User: The target is an exonuclease domain-containing protein from Roseobacteraceae.

Target sequence: MPSNLPEIVFLDLEASSLAADSWPIEIGVTWIDETGELVTWSSLIRPHETWPATAGSHESEAVHGIPRAGLAHAPAAEDVALEVQFVIDGRLMISDAPAFDTRWLDGLLATAGLARETPVLDFDTAAMRSFQGDALDALYTSLTRRRAPHRAGLDSRRLARAWWRGTVAAPVDEPGRR

Starting binder: MTDEGLQRLFEELKELLEEYPNIVPPSHRDYFLDLAENFASVSDMSDDDKDMLRMIYYKAKRKKNR

Predicted complex (target, then binder):
């Protein structure tokens, strides 16, 4: 087993939009346990009262009315922030969109007065550092078999699955493949 | 994959970047263009360059398939 699996989690967030003033609506975290099984935690996020309205001052009904109403029964942002910080447990985070996910995660954690304890790393950069050749092929073959479902838990799980496929394909202490 | 398989990825990525030059970050596009300038065949690339080609290709394909 590669030695870094206990040190990493895979992260994804979904948000109200891609605009600079967007906020997170769902978060998902997946890690690979010592037996190679994927473990996923996820939550919808009730928008925090301090998060700004979108659409640059002119109240976009498509963004505020429908997304906020659909999230009214989701857990409060500050409760999700406390839970996800506990779930991440000081592990490095790996994301397919680290700049967006960093901004959204920082905004979420700030609702509870928290800050990230570890960086959010780029999935492709991390994969290049951990895998090569046929292992990298196995990782990317897994990643391209299905389109992302755009649900944070499942999207984070898709990254973890690809990473696991690379892990199983990588040579450990032998010159050839197992 | 074989060098033949990787050669097909190399040629496909050339075409993809001509049609969608911003589908990957500028640093990745510039790295690829340098490979294309210096190598006709992937068999002449280092293992590190081959792995970079793989990564850039699959990043572009994920973006294209969205």
């Amino acid at each position: 087993m590669p030695s870094n699996l206990p040190e990493i989690v895979f992260l994804d967030l979904e948000a109200s939009s891609l605009a600079a003033d967007s906020w997170p609506i769902e978060i998902g975290v997946t890690w690979i346990d010592e037996t190679g099984e994927l473990v996923t935690w996820s939550s919808l996020i009730r928008p925090h009262e301090t998060w700004p309205a979108t659409a640059g001052s002119h109240e976009s009904e498509a963004v505020h009315g429908i997304p906020r109403a659909g999230l009214a029964h989701a857990p409060a942002a500050e409760d999700v922030a406390l839970e996800v910080q506990f779930v991440i447990d000081g592990r490095l985070m790996i994301s397919d969109a680290p700049a967006f996910d960093t901004r959204w995660l920082d905004g979420l954690l700030a609702t509870a007065g928290l800050a990230r304890e570890t960086p959010v790393l780029d999935f492709d950069t991390a994969a290049m550092r951990s895998f090569q050749g046929d292992a990298l092929d196995a990782l990317y073959t897994s990643l391209t078999r299905r389109r992302a479902p755009h649900r944070a838990g499942l999207d984070s799980r898709r990254l973890a699955r690809a990473w696991w496929r690379g892990t199983v394909a990588a040579p450990v202490d032998e010159p050839g493949r197992r | 994959m074989t060098d033949e398989g990787l050669q097909r990825l190399f040629e496909e990525l050339k075409e993809l970047l001509e049609e969608y030059p911003n589908i990957v970050p500028p640093s990745h596009r510039d790295y690829f263009l340098d490979l294309a300038e210096n190598f006709a065949s992937v068999s002449d690339m280092s293992d590190d360059d081959k792995d970079m080609l793989r990564m850039i290709y699959y990043k572009a394909k994920r973006k294209k398939n969205r």

Expert: All structures and binding changes here are computed predictions for each variant, not measurements.

User: The first mutant changes the binder's third helix: Arg54 to Lys, Arg62 to Asn and Asn65 to His. Arg54 lies against target Gly133 and Leu136 and forms a salt bridge with Asp137. Arg62 bridges to target Asp96 and Asp124 and touches Leu143, while Asn65 grazes target Arg147. How does this look for binding?

Expert: Poor; predicted binding deteriorates sharply, and no reliable pose emerges. Disturbing both arginines' salt bridges may be responsible, but the three substitutions cannot be separated. The start remains the working design.

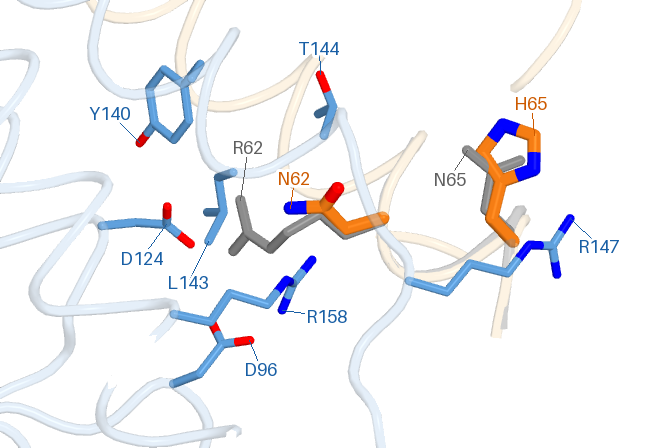
Arg62 to Asn and Asn65 to His, overlaid on the earlier pose near target Asp96, Asp124 and Arg147, with old side chains gray, new ones orange and target residues blue. Dashes in these pictures mark polar contacts in a single prediction; some don't hold up in repeat predictions, and the text doesn't count them.

User: Can Gly5 to Gln, Ala36 to Val and Arg62 to Asp be regarded as beneficial? Gly5 and Ala36, in the first and second helices, make no lasting target contact; Arg62 has its two salt bridges.

Expert: No, the combination is predicted to be detrimental. Asp62 only brushes target Thr144 and Arg158, binder Arg54 loses target Leu136, and the other two positions stay clear. Placing a negative charge near two target aspartates is the likeliest cause.

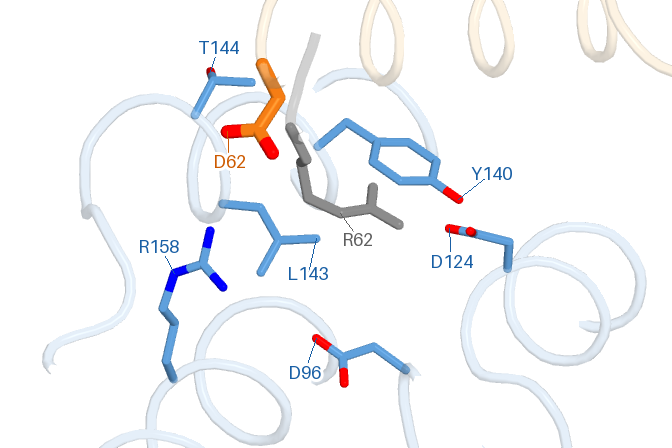
Arg62 to Asp, with target Asp96, Asp124, Thr144 and Arg158.

User: I wonder whether Asp51 to Asn, Arg54 to Gln and Tyr58 to His make a weaker binder. All are in the third helix. Asp51 touches target Met128, Gln132 and Leu136 and hydrogen-bonds to the Gly133 backbone, Arg54 pairs with target Asp137, and Tyr58 rests on target Tyr140 and Thr144.

Expert: Yes, a much weaker one in the prediction, with no dependable placement. Glutamine cannot form a salt bridge and histidine offers less packing surface than tyrosine, though no single substitution can be blamed.

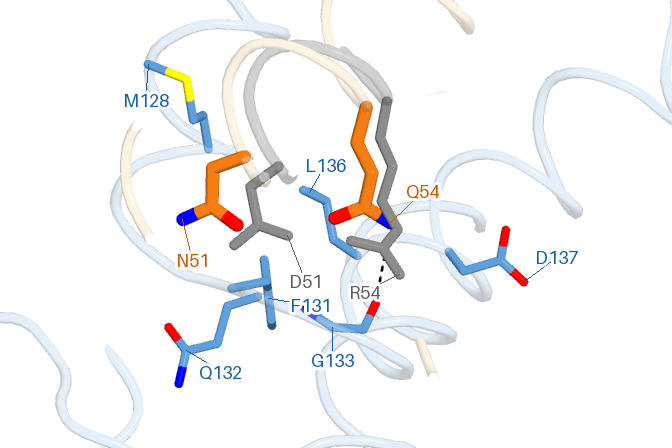
Asp51 to Asn and Arg54 to Gln, with target Met128, Gly133, Leu136 and Asp137.

User: Real talk, is Arg54 to His alone bad news, given the arginine's contacts with target Gly133, Leu136 and Asp137?

Expert: Yes, modelled binding suffers badly and the pose becomes uncertain. Histidine is shorter and mostly uncharged, so it probably cannot both cover Leu136 and pair with Asp137.

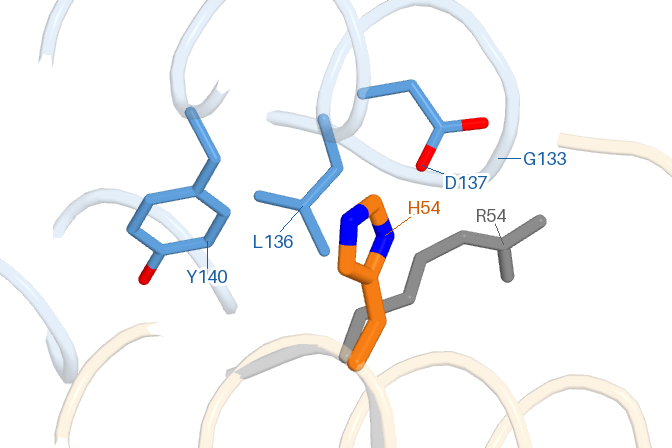
Arg54 to His, overlaid on the earlier pose beside target Gly133, Leu136 and Asp137.

User: Would ordering Arg54 to Gly with Tyr58 to Met give me a better binder? These residues contact target Asp137 and Tyr140, respectively.

Expert: No, a far worse one is expected, with no convincing pose. Glycine removes the side chain and tends to loosen helices, while methionine gives up the aromatic ring. Either could contribute.

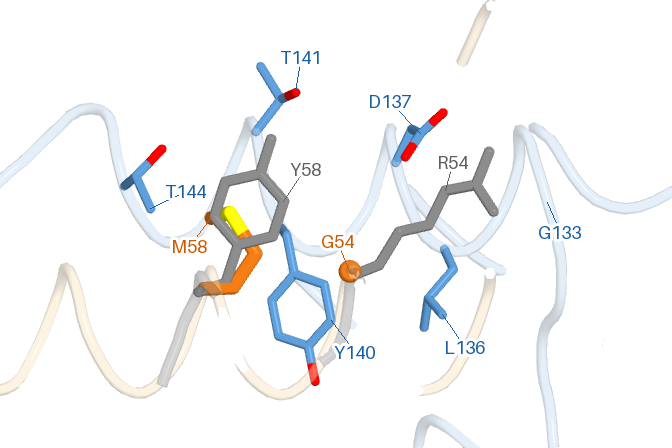
Arg54 to Gly and Tyr58 to Met, overlaid on the earlier pose near target Asp137, Tyr140 and Thr144.

User: How does Asp48 to Trp look? Asp48 sits early in the third helix and has no stable target contact.

Expert: Promising: predicted binding improves. Trp48 settles against target Met128, and its broad ring probably buries nonpolar surface that the short, charged aspartate leaves unused. This mutant becomes the working design.

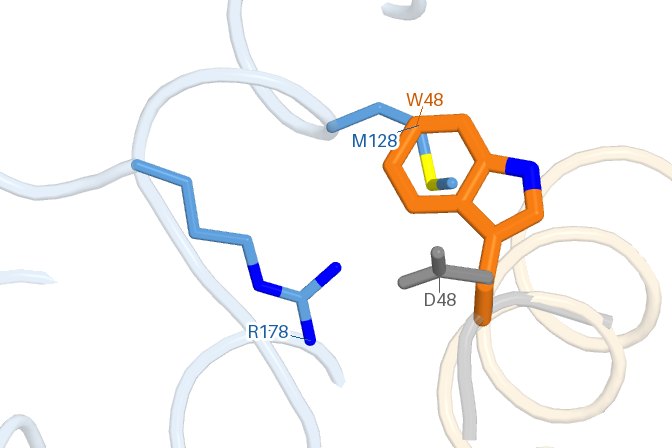
Asp48 to Trp, with target Met128 and Arg178.

User: Can Met1 to Lys with Asn65 to Thr be considered beneficial? Met1, in the binder's opening loop, makes backbone hydrogen bonds with target Asp134 and Asp137 and leans on the latter. Asn65 just skims target Arg147.

Expert: No, the pair is computed to be strongly detrimental. Thr65 gains a backbone hydrogen bond with Arg147, but Lys1 has no lasting contact and binder Arg54 slips off target Leu136. Losing the N-terminal attachment may outweigh the gain, although neither substitution is isolated.

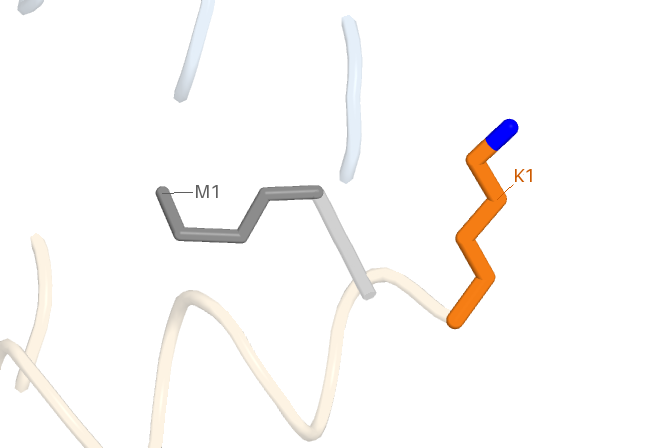
Met1 to Lys, with the old binder overlaid on the new pose and no target residue near enough to draw.

User: Might Arg54 to Ser with Lys59 to Ser make a weaker binder? Arg54 pairs with target Asp137, and Lys59, on the same helix, packs and forms a salt bridge with target Asp124.

Expert: Yes, predicted binding is far weaker, and no trustworthy pose remains. Two short, neutral serines presumably leave both acidic partners unmatched, but the share due to Lys59 is unknown.

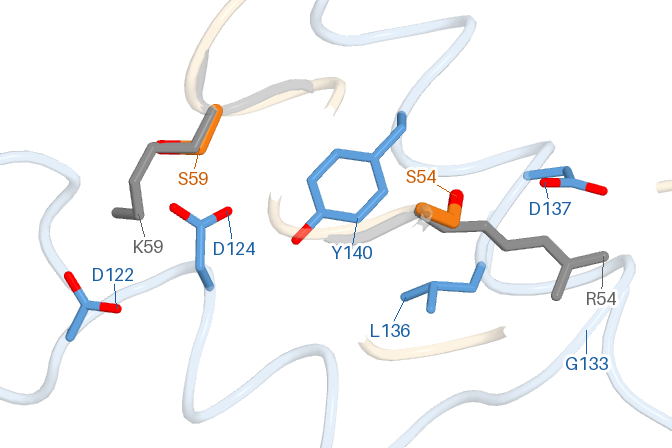
Arg54 to Ser and Lys59 to Ser, overlaid on the earlier pose near target Asp124 and Asp137.

User: Is Arg54 to Tyr with Arg62 to Glu bad news? Arg54 bridges to target Asp137, and Arg62 to target Asp96 and Asp124.

Expert: Yes, modelled binding suffers heavily, without a settled pose. Tyrosine supplies bulk but no charge, and glutamate would face two like charges, so both plausibly hurt.

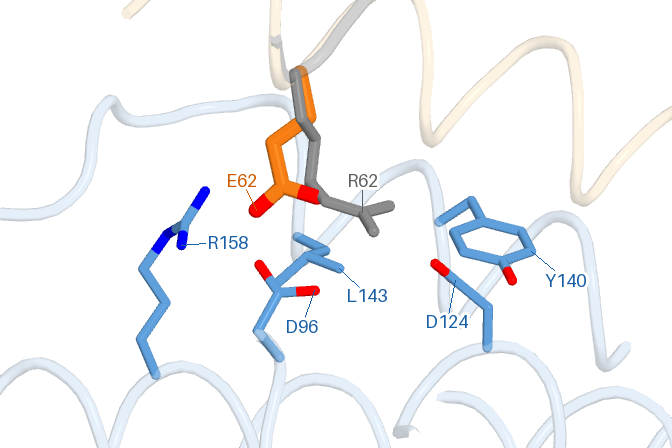
Arg62 to Glu, overlaid on the earlier pose near target Asp96, Asp124 and Leu143.

User: Would ordering Asp51 to Asn, Arg62 to Phe and Arg66 to Met get me a better binder? Asp51 hydrogen-bonds to the target's Gly133 backbone, Arg62 holds its salt bridges, and Arg66, at the binder's tail, now hardly reaches target Asp96.

Expert: Yes, a better one is predicted, and it becomes the working design. Asn51 hydrogen-bonds to the backbone of target Met128 and Phe131, probably because its amide can donate hydrogen bonds where aspartate cannot. Phe62 lies against target Thr144, Arg146 and Arg147, and Met66 grazes Arg147.

Elsewhere, binder Trp48 adds target Arg129 and binder Tyr58 gains packing and a hydrogen bond with target Asp137, while binder Met1 and Lys59 lose some packing. The credit belongs to the set, but Arg62's salt bridges appear replaceable.

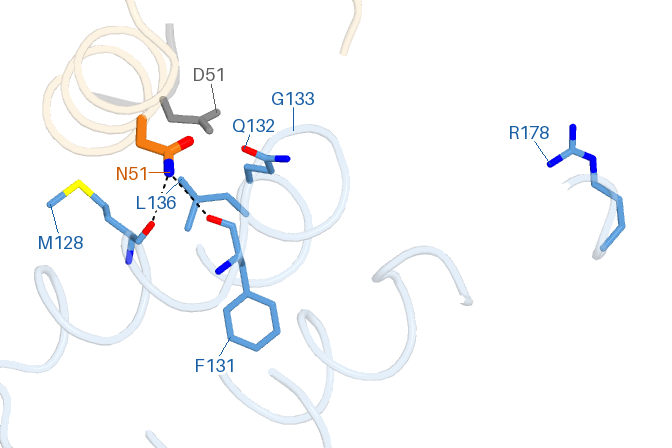
Asp51 to Asn, with target Met128, Phe131, Gln132 and Gly133.

User: How do Asp47 to Leu and Arg54 to Trp look? Asp47, early in the third helix, lightly touches target Gln132; Arg54 still pairs with target Asp137.

Expert: Poor; expected binding deteriorates greatly, and the binder has no clear placement. A large ring seems unable to replace arginine's charged tip, and the effect of Leu47 cannot be read separately.

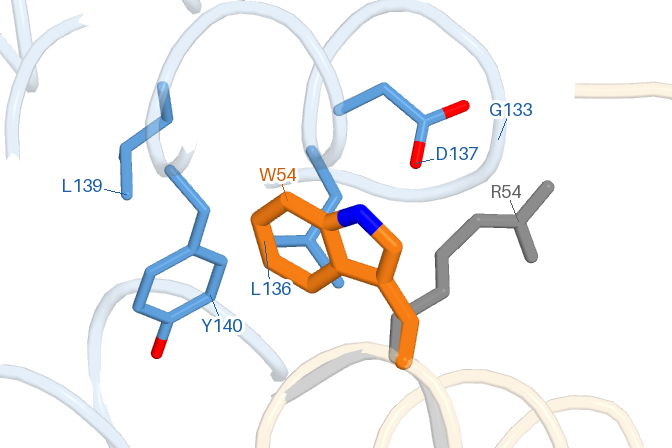
Arg54 to Trp, overlaid on the earlier pose near target Leu136, Asp137 and Tyr140.

User: Can Trp48 to Phe be regarded as beneficial? The tryptophan covers target Met128 and Arg129.

Expert: No, it is predicted to be highly detrimental. Phe48 keeps Met128 but loses Arg129. Binder Asn51 trades its two backbone hydrogen bonds for one with target Gly133, and binder Arg54 loses target Leu136. The larger ring may help seat this whole stretch of helix.

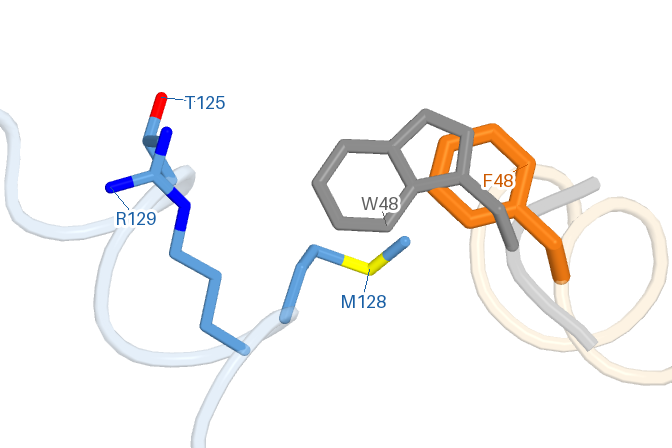
Trp48 to Phe, with target Thr125, Met128 and Arg129.

User: I wonder whether Arg54 to Gln with Tyr58 to His weakens this working design. Both residues now bond to target Asp137, and Tyr58 also rests on target Tyr140.

Expert: Yes, predicted binding is much weaker, with no credible pose. Both partners of Asp137 change at once, and the contacts gained elsewhere apparently cannot compensate.

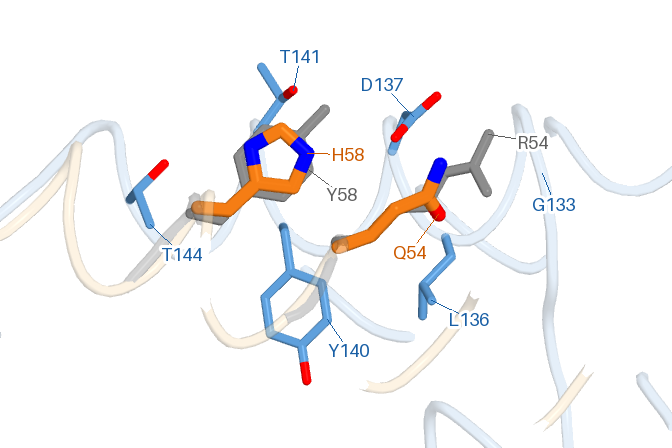
Tyr58 to His and Arg54 to Gln, overlaid on the earlier pose near target Asp137 and Tyr140.

User: Real talk, is Arg54 to Lys by itself bad news? The arginine lies along target Gly133 and Leu136 and bridges to Asp137.

Expert: Yes, computed binding suffers severely, and no reliable pose is found. Lysine keeps the positive charge, so charge alone is insufficient. Arginine's longer reach and flat tip, which can donate several hydrogen bonds, probably matter too.

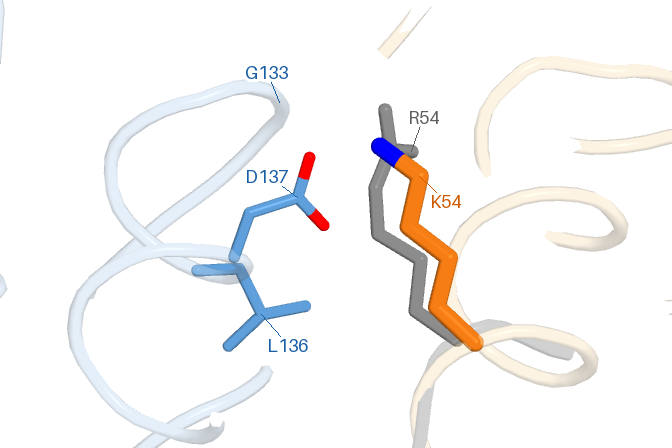
Arg54 to Lys, with target Gly133, Leu136 and Asp137.

User: Would ordering Asn38 to Arg with Asp47 to Ser give me a better binder? Asn38, in the second helix, has no persistent target contact, and Asp47 only brushes target Gln132.

Expert: Yes, the prediction is a better binder, which becomes the working design. Ser47 hydrogen-bonds to Gln132, while Arg38 stays off the target. The small hydroxyl is the more visible explanation, though an indirect contribution from Arg38 is possible.

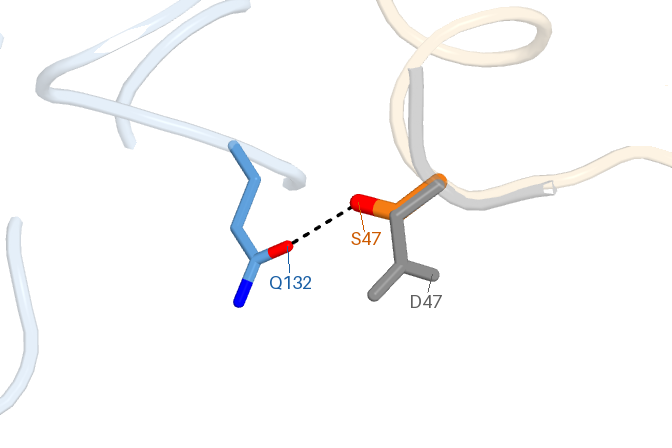
Asp47 to Ser, with target Gln132.

User: How do Leu16 to Ile, Pro26 to Gly and Lys64 to Leu look? They sit one in each helix, none in steady contact with the target.

Expert: Unremarkable, with predicted binding about unchanged. The new residues also stay off the target, which likely explains it. Binder Asn65 picks up a backbone hydrogen bond with target Arg147 to no clear benefit, and the substitutions are not kept.

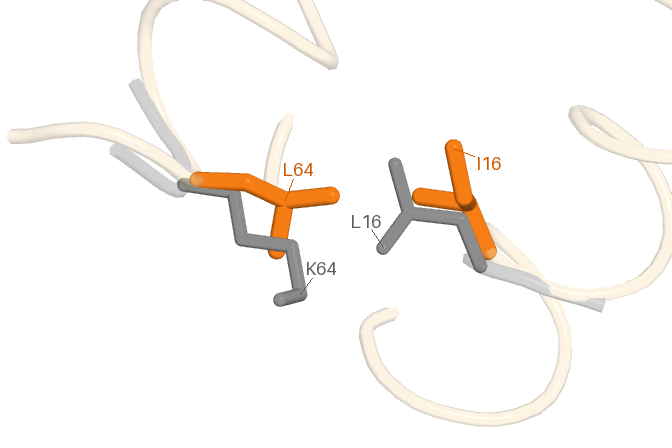
Leu16 to Ile and Lys64 to Leu, with no target residue near enough to draw.

User: Can Arg54 to Ile with Phe62 to Leu be considered beneficial? Arg54 contacts target Gly133, Leu136 and Asp137, and Phe62 spans target Thr144, Arg146 and Arg147.

Expert: No, they are predicted to be very detrimental. Ile54 retains only Leu136, and Leu62 only Thr144. Binder Tyr58 gains contacts with target Thr141 and Thr144, and binder Met1 swaps its hydrogen bond to Asp137 for packing. These shifts seemingly cannot offset the lost salt bridge and ring.

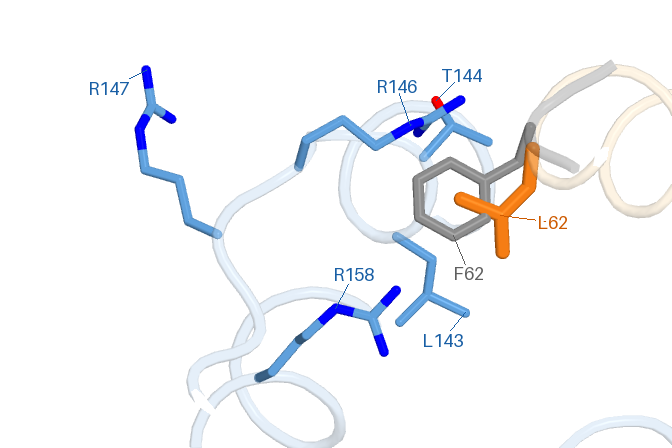
Phe62 to Leu, with target Thr144, Arg146 and Arg147.

User: Which design is best overall, and what does this target want?

Expert: The best carries Asn38 to Arg, Asp47 to Ser, Asp48 to Trp, Asp51 to Asn, Arg62 to Phe and Arg66 to Met. It is predicted to bind far better than the start, with a confidently modelled interface.

Final binder: MTDEGLQRLFEELKELLEEYPNIVPPSHRDYFLDLAERFASVSDMSSWDKNMLRMIYYKAKFKKNM

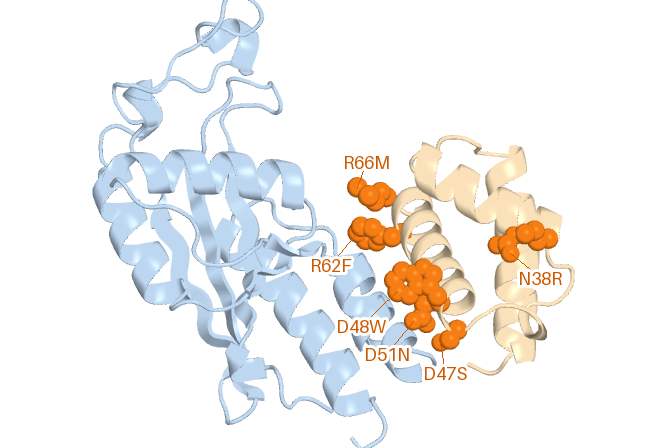
The final complex, with the target pale blue, the binder pale orange and side chains that differ from the start as orange spheres.

The predictions favor an interface carried by the binder's third helix. They most clearly want arginine at 54, beside target Leu136 and Asp137, and tryptophan at 48, over target Met128 and Arg129.

With less certainty, since these changes come in groups, they favor a small hydroxyl at 47 for target Gln132, an amide at 51 for the target backbone, and an aromatic ring at 62 against target Thr144, Arg146 and Arg147.

The best design also keeps binder Met52 and Met55 on target Met128, Tyr58 on target Asp137 and Tyr140, Lys59 paired with target Asp124, and Met1 bonded to target Asp134 and Asp137, though none is tested alone.

The predictions argue against replacing Arg54, even with lysine, against shrinking Trp48 and, more tentatively, against an acidic side chain at 62.